# Changing a nanobody against XoxI

The target is XoxI from Nocardiaceae, possibly a single domain of it: MSVKMTINESKRYSVSAEQIWKLCGAPGEIENWLPAVEKSWMEGDVRYAELAGGAGQARERVTEHDDAGHYYVYDYLDGPLVLKSFSSRFAVVPTADGGSEILWTAEFAADDESEGTELAGAVTGMYQGGLENIADVLGSVQS

Starting nanobody, numbered sequentially along the chain: EVQLVESGGGVVQPGGSLRLSCVASRISFIIPNMAWYRQTPGNQRDWLATILRGNLAFYADSVKGRFTVSRDNAKNTVYLQMNSLRPEDTALYYCRDPKTGYWGQGTLVTVSS

Predicted complex (target, then binder):
């Protein structure tokens, strides 16, 4: 019996949505800010990501990419994690104070709740690490 | 362990220009991202600019249009070109490797008439 897992991560930034999108909006350049990815590139609409520490390669198909709307949507094709029916959306929205917020959501199917929870934890950790690293790249650092 | 060394600070009149350098040493690889910050006494360090390995650059609103960051990967060096300097640009300027969190020692810029 399969279960549906959801991931819903977000973070606010003091820089504009346009600046966040300049860093994040090209899916094949995710190596610039996601620590889990050592190297990334596009072949057509498919993103290849070589994971850090020799953990393997993930392939993801970008199904929507809207630069004006500051979002893209992608499906997981294969990789080291066995993620079934995986879809994810990466979006940036402006906030009222001139800053921005990233909304990074995903869903997937798992064979049971225990496996689903473990896989969701791995994806969540990767997303959280990326969102925190963006703040370091576009810098507000207290010394 | 990487070592970051800033240079190029000095005293300049308002409206003047300076070019700062940040050299990364004690490593055999090119640092992917490098950032510039500045600090005035009693205040937190302020982010100014970041440049990626592929020369894509990002700027704080306070310096956009006046400061330009660039890099020379063969020298593992990042530059900050500062134009149209103002008295409020007086600060200690640091470079930082965002990935490791290492800071340089800083270089002082003083803008006064």
């Amino acid at each position: 019996m399969s279960v549906k897992m959801t991931i819903n991560e977000s973070k606010r930034y003091s820089v504009s949505a346009e600046q966040i999108w300049k860093l994040c909006g090209a899916p094949g350049e995710i190596e610039n800010w996601l620590p889990a990815v050592e190297k990334s590139w596009m072949e057509g609409d498919v993103r290849y990501a070589e994971l850090a520490g020799g953990a393997g390669q993930a392939r993801e198909r970008v199904t929507e990419h809207d630069d004006a709307g500051h979002y893209y949507v992608y499906d997981y094709l294969d990789g080291p994690l066995v993620l079934k029916s995986f879809s994810s959306r990466f979006a940036v929205v402006p906030t009222a104070d001139g800053g921005s917020e990233i909304l990074w959501t995903a869903e997937f199917a798992a064979d049971d709740e225990s496996e689903g929870t473990e896989l969701a934890g791995a994806v969540t950790g990767m997303y959280q690490g990326g969102l925190e690293n963006i703040a370091d790249v576009l810098g507000s650092v207290q010394s | 362990e990487v070592q970051l060394v800033e240079s190029g600070g000095g005293v300049v009149q308002p409206g003047g220009s300076l070019r700062l350098s940040c050299v990364a040493s004690r490593i055999s690889f090119i640092i992917p991202n490098m950032a510039w910050y500045r600090q005035t006494p009693g205040n937190q360090r302020d982010w100014l600019a970041t440049i990626l390995r592929g020369n894509l650059a990002f700027y704080a609103d306070s310096v956009k249009g006046r400061f330009t960051v660039s890099r020379d990967n063969a020298k593992n060096t990042v530059y900050l070109q500062m134009n149209s300097l103002r008295p409020e640009d007086t600060a200690l300027y640091y470079c930082r490797d965002p990935k490791t969190g290492y800071w340089g020692q800083g270089t002082l810029v003083t803008v006064s008439s």

All structures and binding outcomes here are computed predictions, not measurements.

## 1. L52A/G54K

In the binder's CDR2, Leu52 rested against target Asn32, while Gly54 had no steady contact. The modelled interface improved, making this mutant the current lead. Ala52 gave up its contact, but Lys54 formed a salt bridge with target Glu29, and binder Arg53 formed one with Glu31. Pairing positive charges with this acidic patch probably helped, though neither change was tested alone.

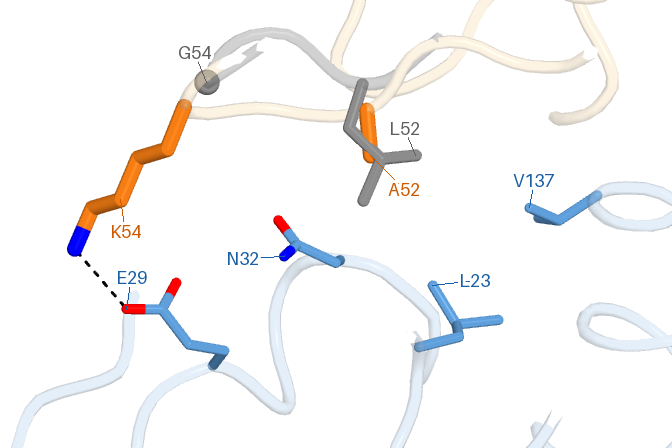
L52A/G54K near target Leu23, Glu29, Asn32 and Val137, with old side chains gray, new ones orange and target residues blue. Dashes in these pictures mark polar contacts in a single prediction; only those that persist from model to model count as bonds in the text.

## 2. L56K/A57T

Further along CDR2, Leu56 grazed target Lys22 and Asn32, and Ala57's backbone hydrogen-bonded to Lys22. The modelled interface deteriorated. Thr57 kept that bond, while Lys56 bound the Lys22 backbone and paired with target Glu29. Binder Arg53 lost its packing on Asn32, but the contacts do not clearly explain the setback.

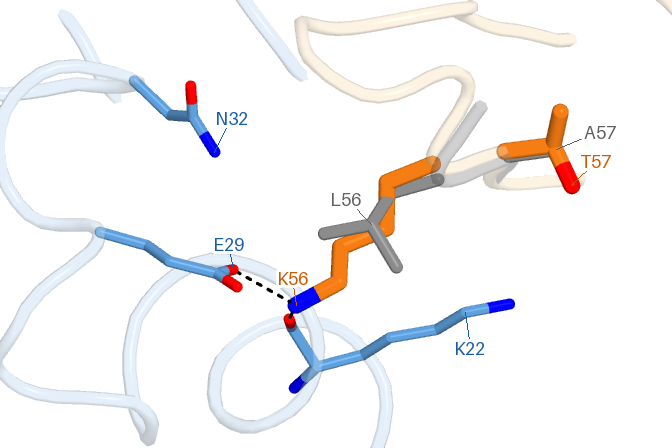
L56K/A57T beside target Lys22, Glu29 and Asn32.

## 3. T50L/K54N/F58D/R96F

Binder Thr50 touched target Val137 and hydrogen-bonded to its backbone, Lys54 paired with Glu29, and Phe58 covered Lys22, Leu23 and Leu138. Arg96, in CDR3, only brushed Asp136. The modelled interface deteriorated sharply, with no reliable binding arrangement. Putting aspartate against two leucines was plausibly costly, but any of the four changes could have contributed.

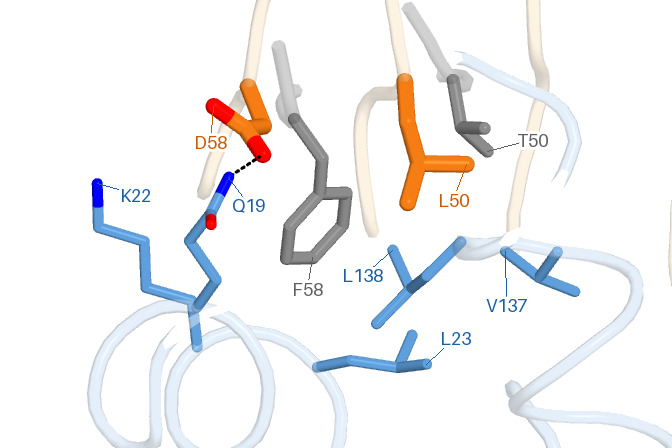
F58D and T50L near target Gln19, Lys22, Leu23, Val137 and Leu138.

## 4. P98I

Pro98, in CDR3, lay against target Asp136 and Val137. With isoleucine there, the modelled interface improved, giving a new lead. Ile98 touched the same helical residues, and binder Ala52 and Leu56 gained contacts with target Asn32 and Lys22, though two other contacts disappeared. A branched side chain may fit Val137 better, or removing proline may have freed the loop.

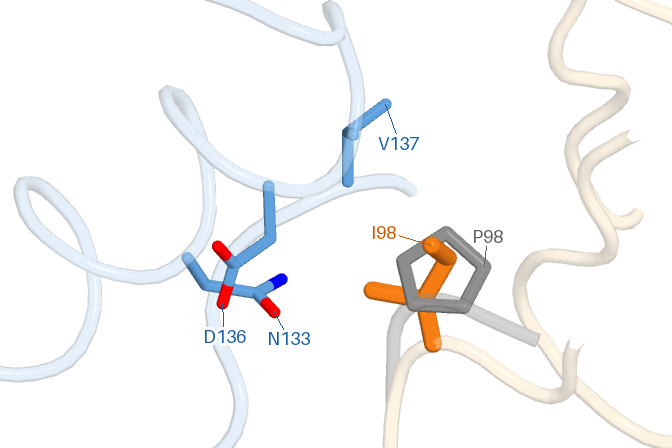
P98I beside target Asn133, Asp136 and Val137.

## 5. T50F

This change replaced the CDR2 threonine that both touched and hydrogen-bonded to target Val137. A large deterioration of the modelled interface followed, and the binder could not be placed with confidence. Phenylalanine cannot make that side-chain bond, and its ring may have lacked room among the current lead's other residues.

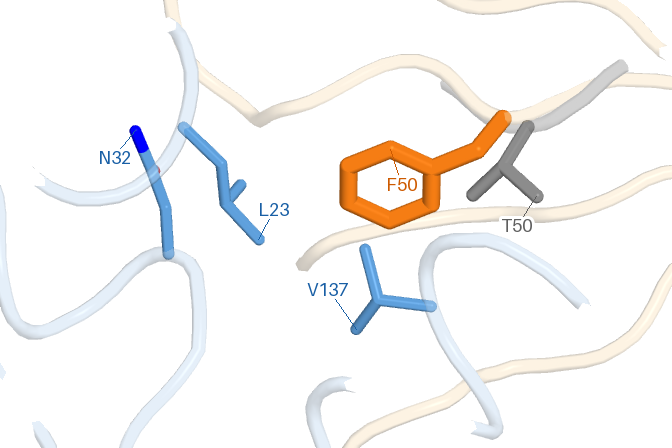
T50F near target Leu23, Asn32 and Val137.

## 6. L56K/F58V

Binder Leu56 and Phe58 both leaned on target Lys22 and Leu23, with Phe58 also reaching Leu138. The modelled interface deteriorated severely. No dependable pose emerged, perhaps because the two changes together stripped nonpolar cover from the target's leucines.

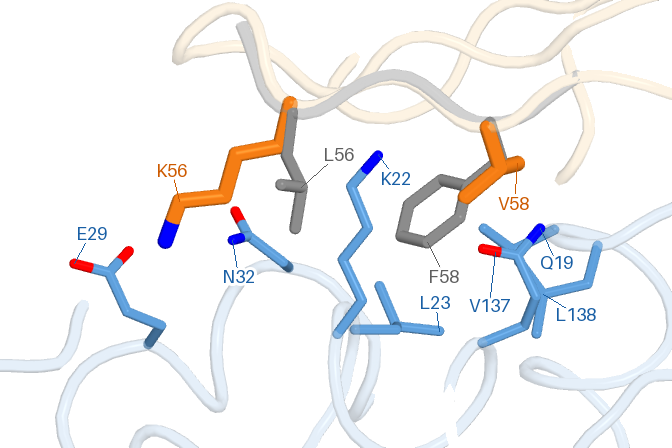
L56K/F58V laid onto the earlier design's pose, near target Gln19, Lys22, Leu23, Glu29, Asn32, Val137 and Leu138.

## 7. T50F/A57T

Binder Thr50 held target Val137, and Ala57 bonded to Lys22 through its backbone. Here the modelled interface deteriorated greatly, leaving the binder's placement uncertain. Thr57 evidently did not rescue Phe50 in this setting.

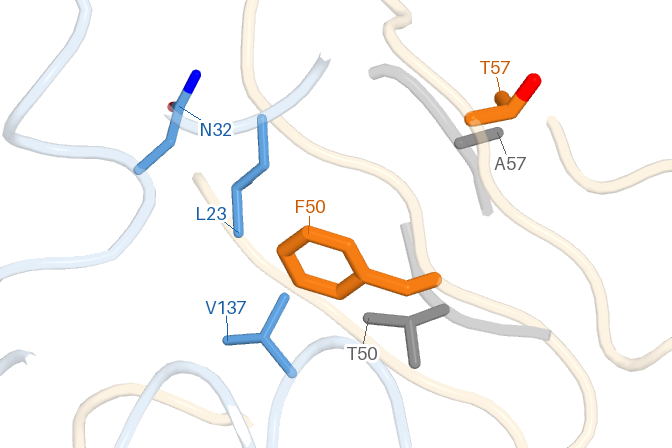
T50F/A57T near target Leu23, Asn32 and Val137.

## 8. F58V

This mutant shortened only the binder side chain that spanned target Lys22, Leu23 and Leu138. The modelled interface deteriorated heavily, and no trustworthy pose was found. With small Thr50 nearby, valine probably left too much of the hydrophobic patch unfilled.

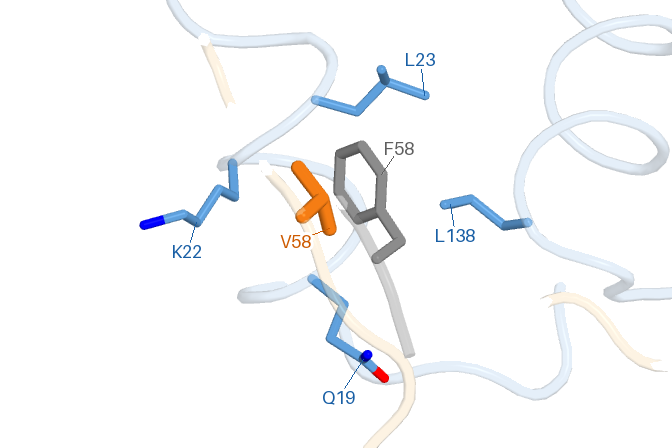
F58V facing target Gln19, Lys22, Leu23 and Leu138.

## 9. L56K/T100N

Binder Leu56 touched target Lys22 and Leu23, whereas Thr100 in CDR3 had no stable partner. The modelled interface was essentially unchanged, so the P98I mutant remained the current lead. Lys56 bound the Lys22 backbone and Glu29, Asn100 stayed free, and binder Lys99 paired with target Glu38. These polar gains may have merely balanced lost packing at binder positions 52 and 56.

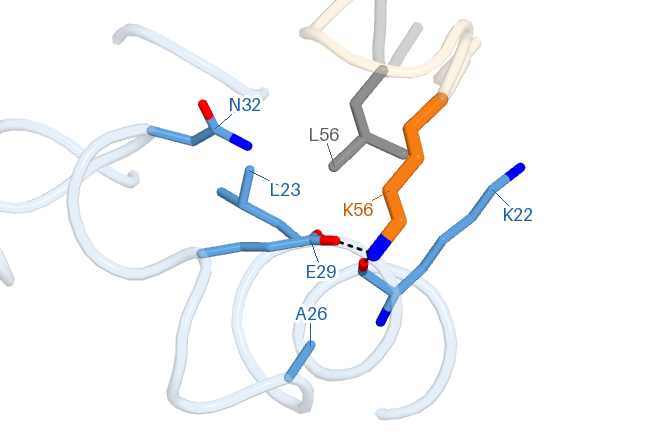
L56K near target Lys22, Leu23, Ala26, Glu29 and Asn32.

## 10. N55G/L56K

In CDR2, Asn55 made no lasting contact, while Leu56 sat on target Lys22 and Leu23. This pair made the modelled interface deteriorate. Gly55 found no partner, and Lys56 engaged Lys22 and Glu29, but binder Lys54 lost its own bridge to Glu29. The new lysine may have displaced an interaction instead of adding one.

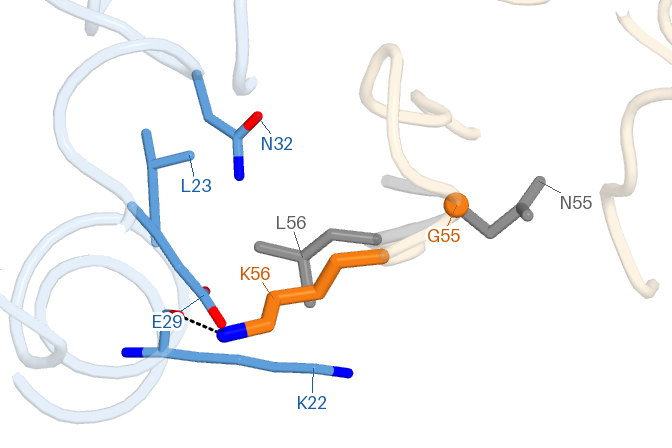
N55G/L56K near target Lys22, Leu23, Glu29 and Asn32.

## 11. T50F/L56K/A57T/F58V

Before these changes, binder Thr50 held target Val137, Ala57 bonded to Lys22, and Leu56 and Phe58 covered Lys22 and Leu23, with Phe58 extending to Leu138. The modelled interface improved, and all four changes entered the current lead.

The binder shifted its pose. Phe50 spanned target Leu23 and Val137, Val58 touched Lys22 and Leu23, and Lys56 bound Glu29 and the Lys22 backbone, while Thr57 made no steady contact. In the binder's framework, Tyr37 now hydrogen-bonded to the Val137 backbone, and Gln44 reached target Ser140 and Gln142.

T50F and F58V had each been very damaging alone. A likely explanation is compensation: shrinking residue 58 made room for a ring at 50, which restored hydrophobic cover. That pair was never tested without the other two changes, however.

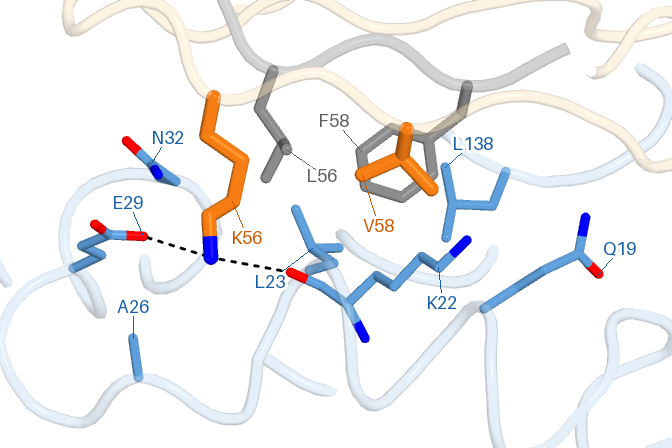
L56K and F58V near target Gln19, Lys22, Leu23, Ala26, Glu29, Asn32 and Leu138.

## 12. T100N

Thr100 in CDR3 still had no consistent contact with the target. Changing it improved the modelled interface, and the mutant became the current lead. Asn100 had no partner either, but binder Val58 reached target Gln19, and Lys99 paired with Glu38, as in mutant 9. The effect was probably indirect, through the positioning of the loop.

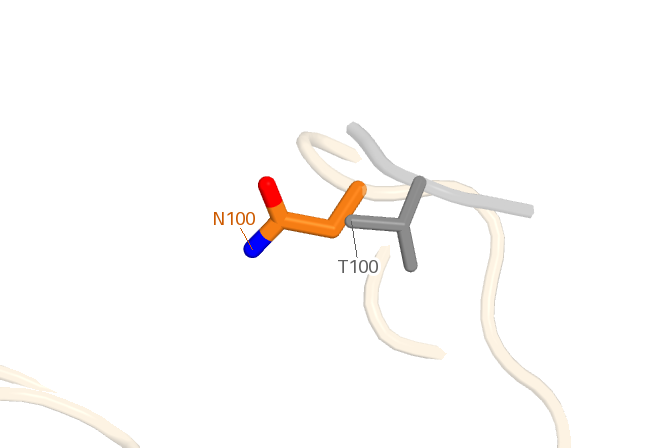
T100N, with no target residue close enough to be drawn.

## 13. F50Y/R53G

Binder Phe50 lay across target Leu23 and Val137, and Arg53 formed a salt bridge with Glu31. The modelled interface deteriorated substantially. Tyr50 kept the packing and added a hydrogen bond to the target's Asn32 backbone, but Gly53 only skimmed Asn32, and binder Lys54 lost packing on Glu31. Losing the charge pair is a plausible cause, although a cost from tyrosine's hydroxyl cannot be excluded.

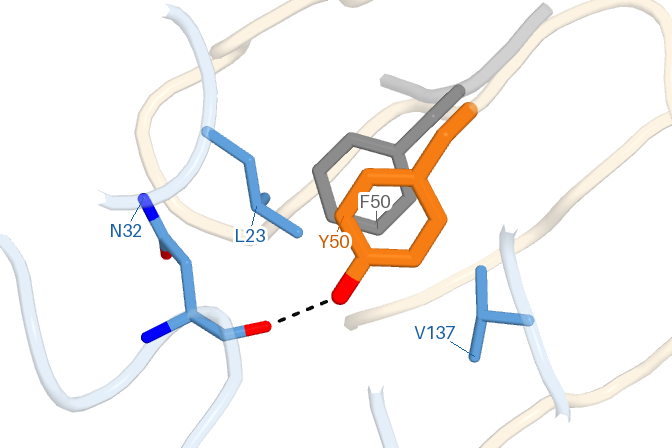
F50Y beside target Leu23, Asn32 and Val137.

## 14. V58F

Binder Val58 contacted target Gln19, Lys22 and Leu23. Restoring the original phenylalanine caused a steep deterioration of the modelled interface. Phe58 touched only Lys22 and Leu23, while binder Trp47, Ala52 and Lys56 each lost an interaction. As with mutant 5, rings at both 50 and 58 seemed to crowd the site.

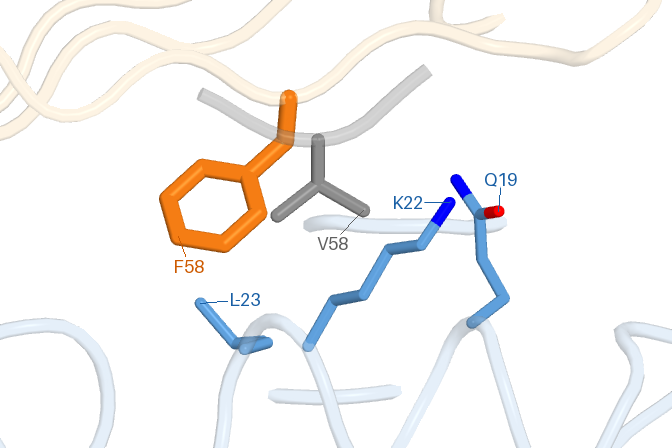
V58F against target Gln19, Lys22 and Leu23.

## 15. F50S/A52S

Binder Phe50 covered target Leu23 and Val137, and Ala52 touched Asn32. With two serines, the modelled interface deteriorated drastically and no convincing pose remained. As in mutant 8, positions 50 and 58 were both small, probably leaving the hydrophobic patch underfilled. The contribution of Ser52 is unknown.

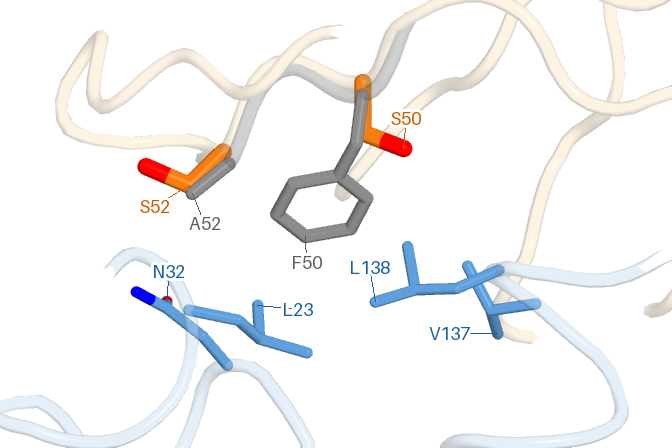
F50S/A52S laid onto the earlier design's pose, near target Leu23, Asn32, Val137 and Leu138.

## 16. N55G/I98T

Asn55 in CDR2 had no regular partner, while Ile98 in CDR3 touched target Val137. The modelled interface improved, and both changes were kept. Gly55 stayed out of contact, and Thr98, branched like isoleucine, preserved the packing. Binder Lys64 no longer sat close to target Lys22, which may have eased repulsion, but neither change can be credited separately.

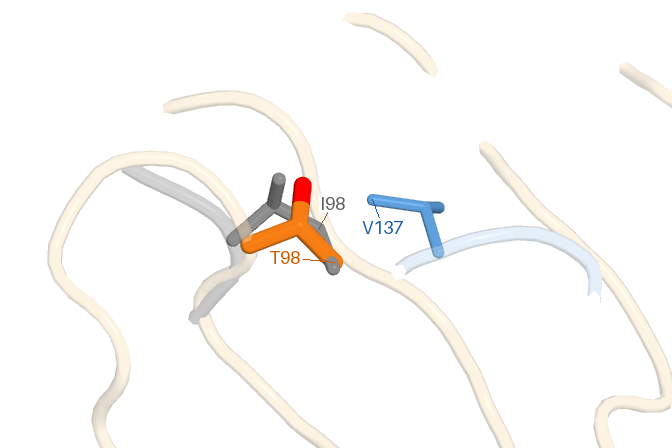
I98T beside target Val137.

## What the predictions favor against XoxI

Mutant 16 was the best design overall, with a confidently modelled interface predicted to be far better than the starting one: EVQLVESGGGVVQPGGSLRLSCVASRISFIIPNMAWYRQTPGNQRDWLAFIARKGKTVYADSVKGRFTVSRDNAKNTVYLQMNSLRPEDTALYYCRDTKNGYWGQGTLVTVSS

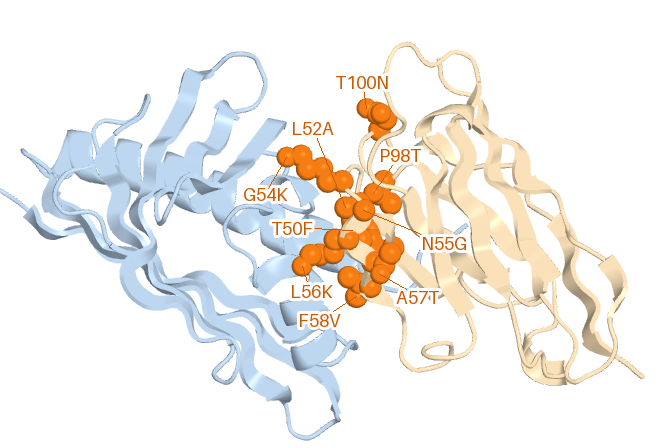
The final complex, with the target pale blue, the binder pale orange and side chains that differ from the start as orange spheres.

The predictions favor hydrophobic cover over target Leu23, Val137 and Leu138, supplied by binder Phe50, Val58 and Trp47, with a branched residue at 98 against Val137. Positions 50 and 58 fared best with one aromatic ring between them.

Around that core, they favor positive side chains facing the target's acids: binder Arg53 and Lys54 at Glu31, Lys56 at Glu29, Arg96 at Asp136 and Lys99 at Glu38. Binder Asn33 and Tyr37 add hydrogen bonds to the target's backbone, and framework residues 44 to 46 hold its C-terminal tail.

The choices to avoid are two rings or two small residues at 50 and 58, and probably removing Arg53. An extra salt bridge should not be assumed to help, since Lys56 entered the lead only when the neighboring hydrophobic residues were rearranged with it.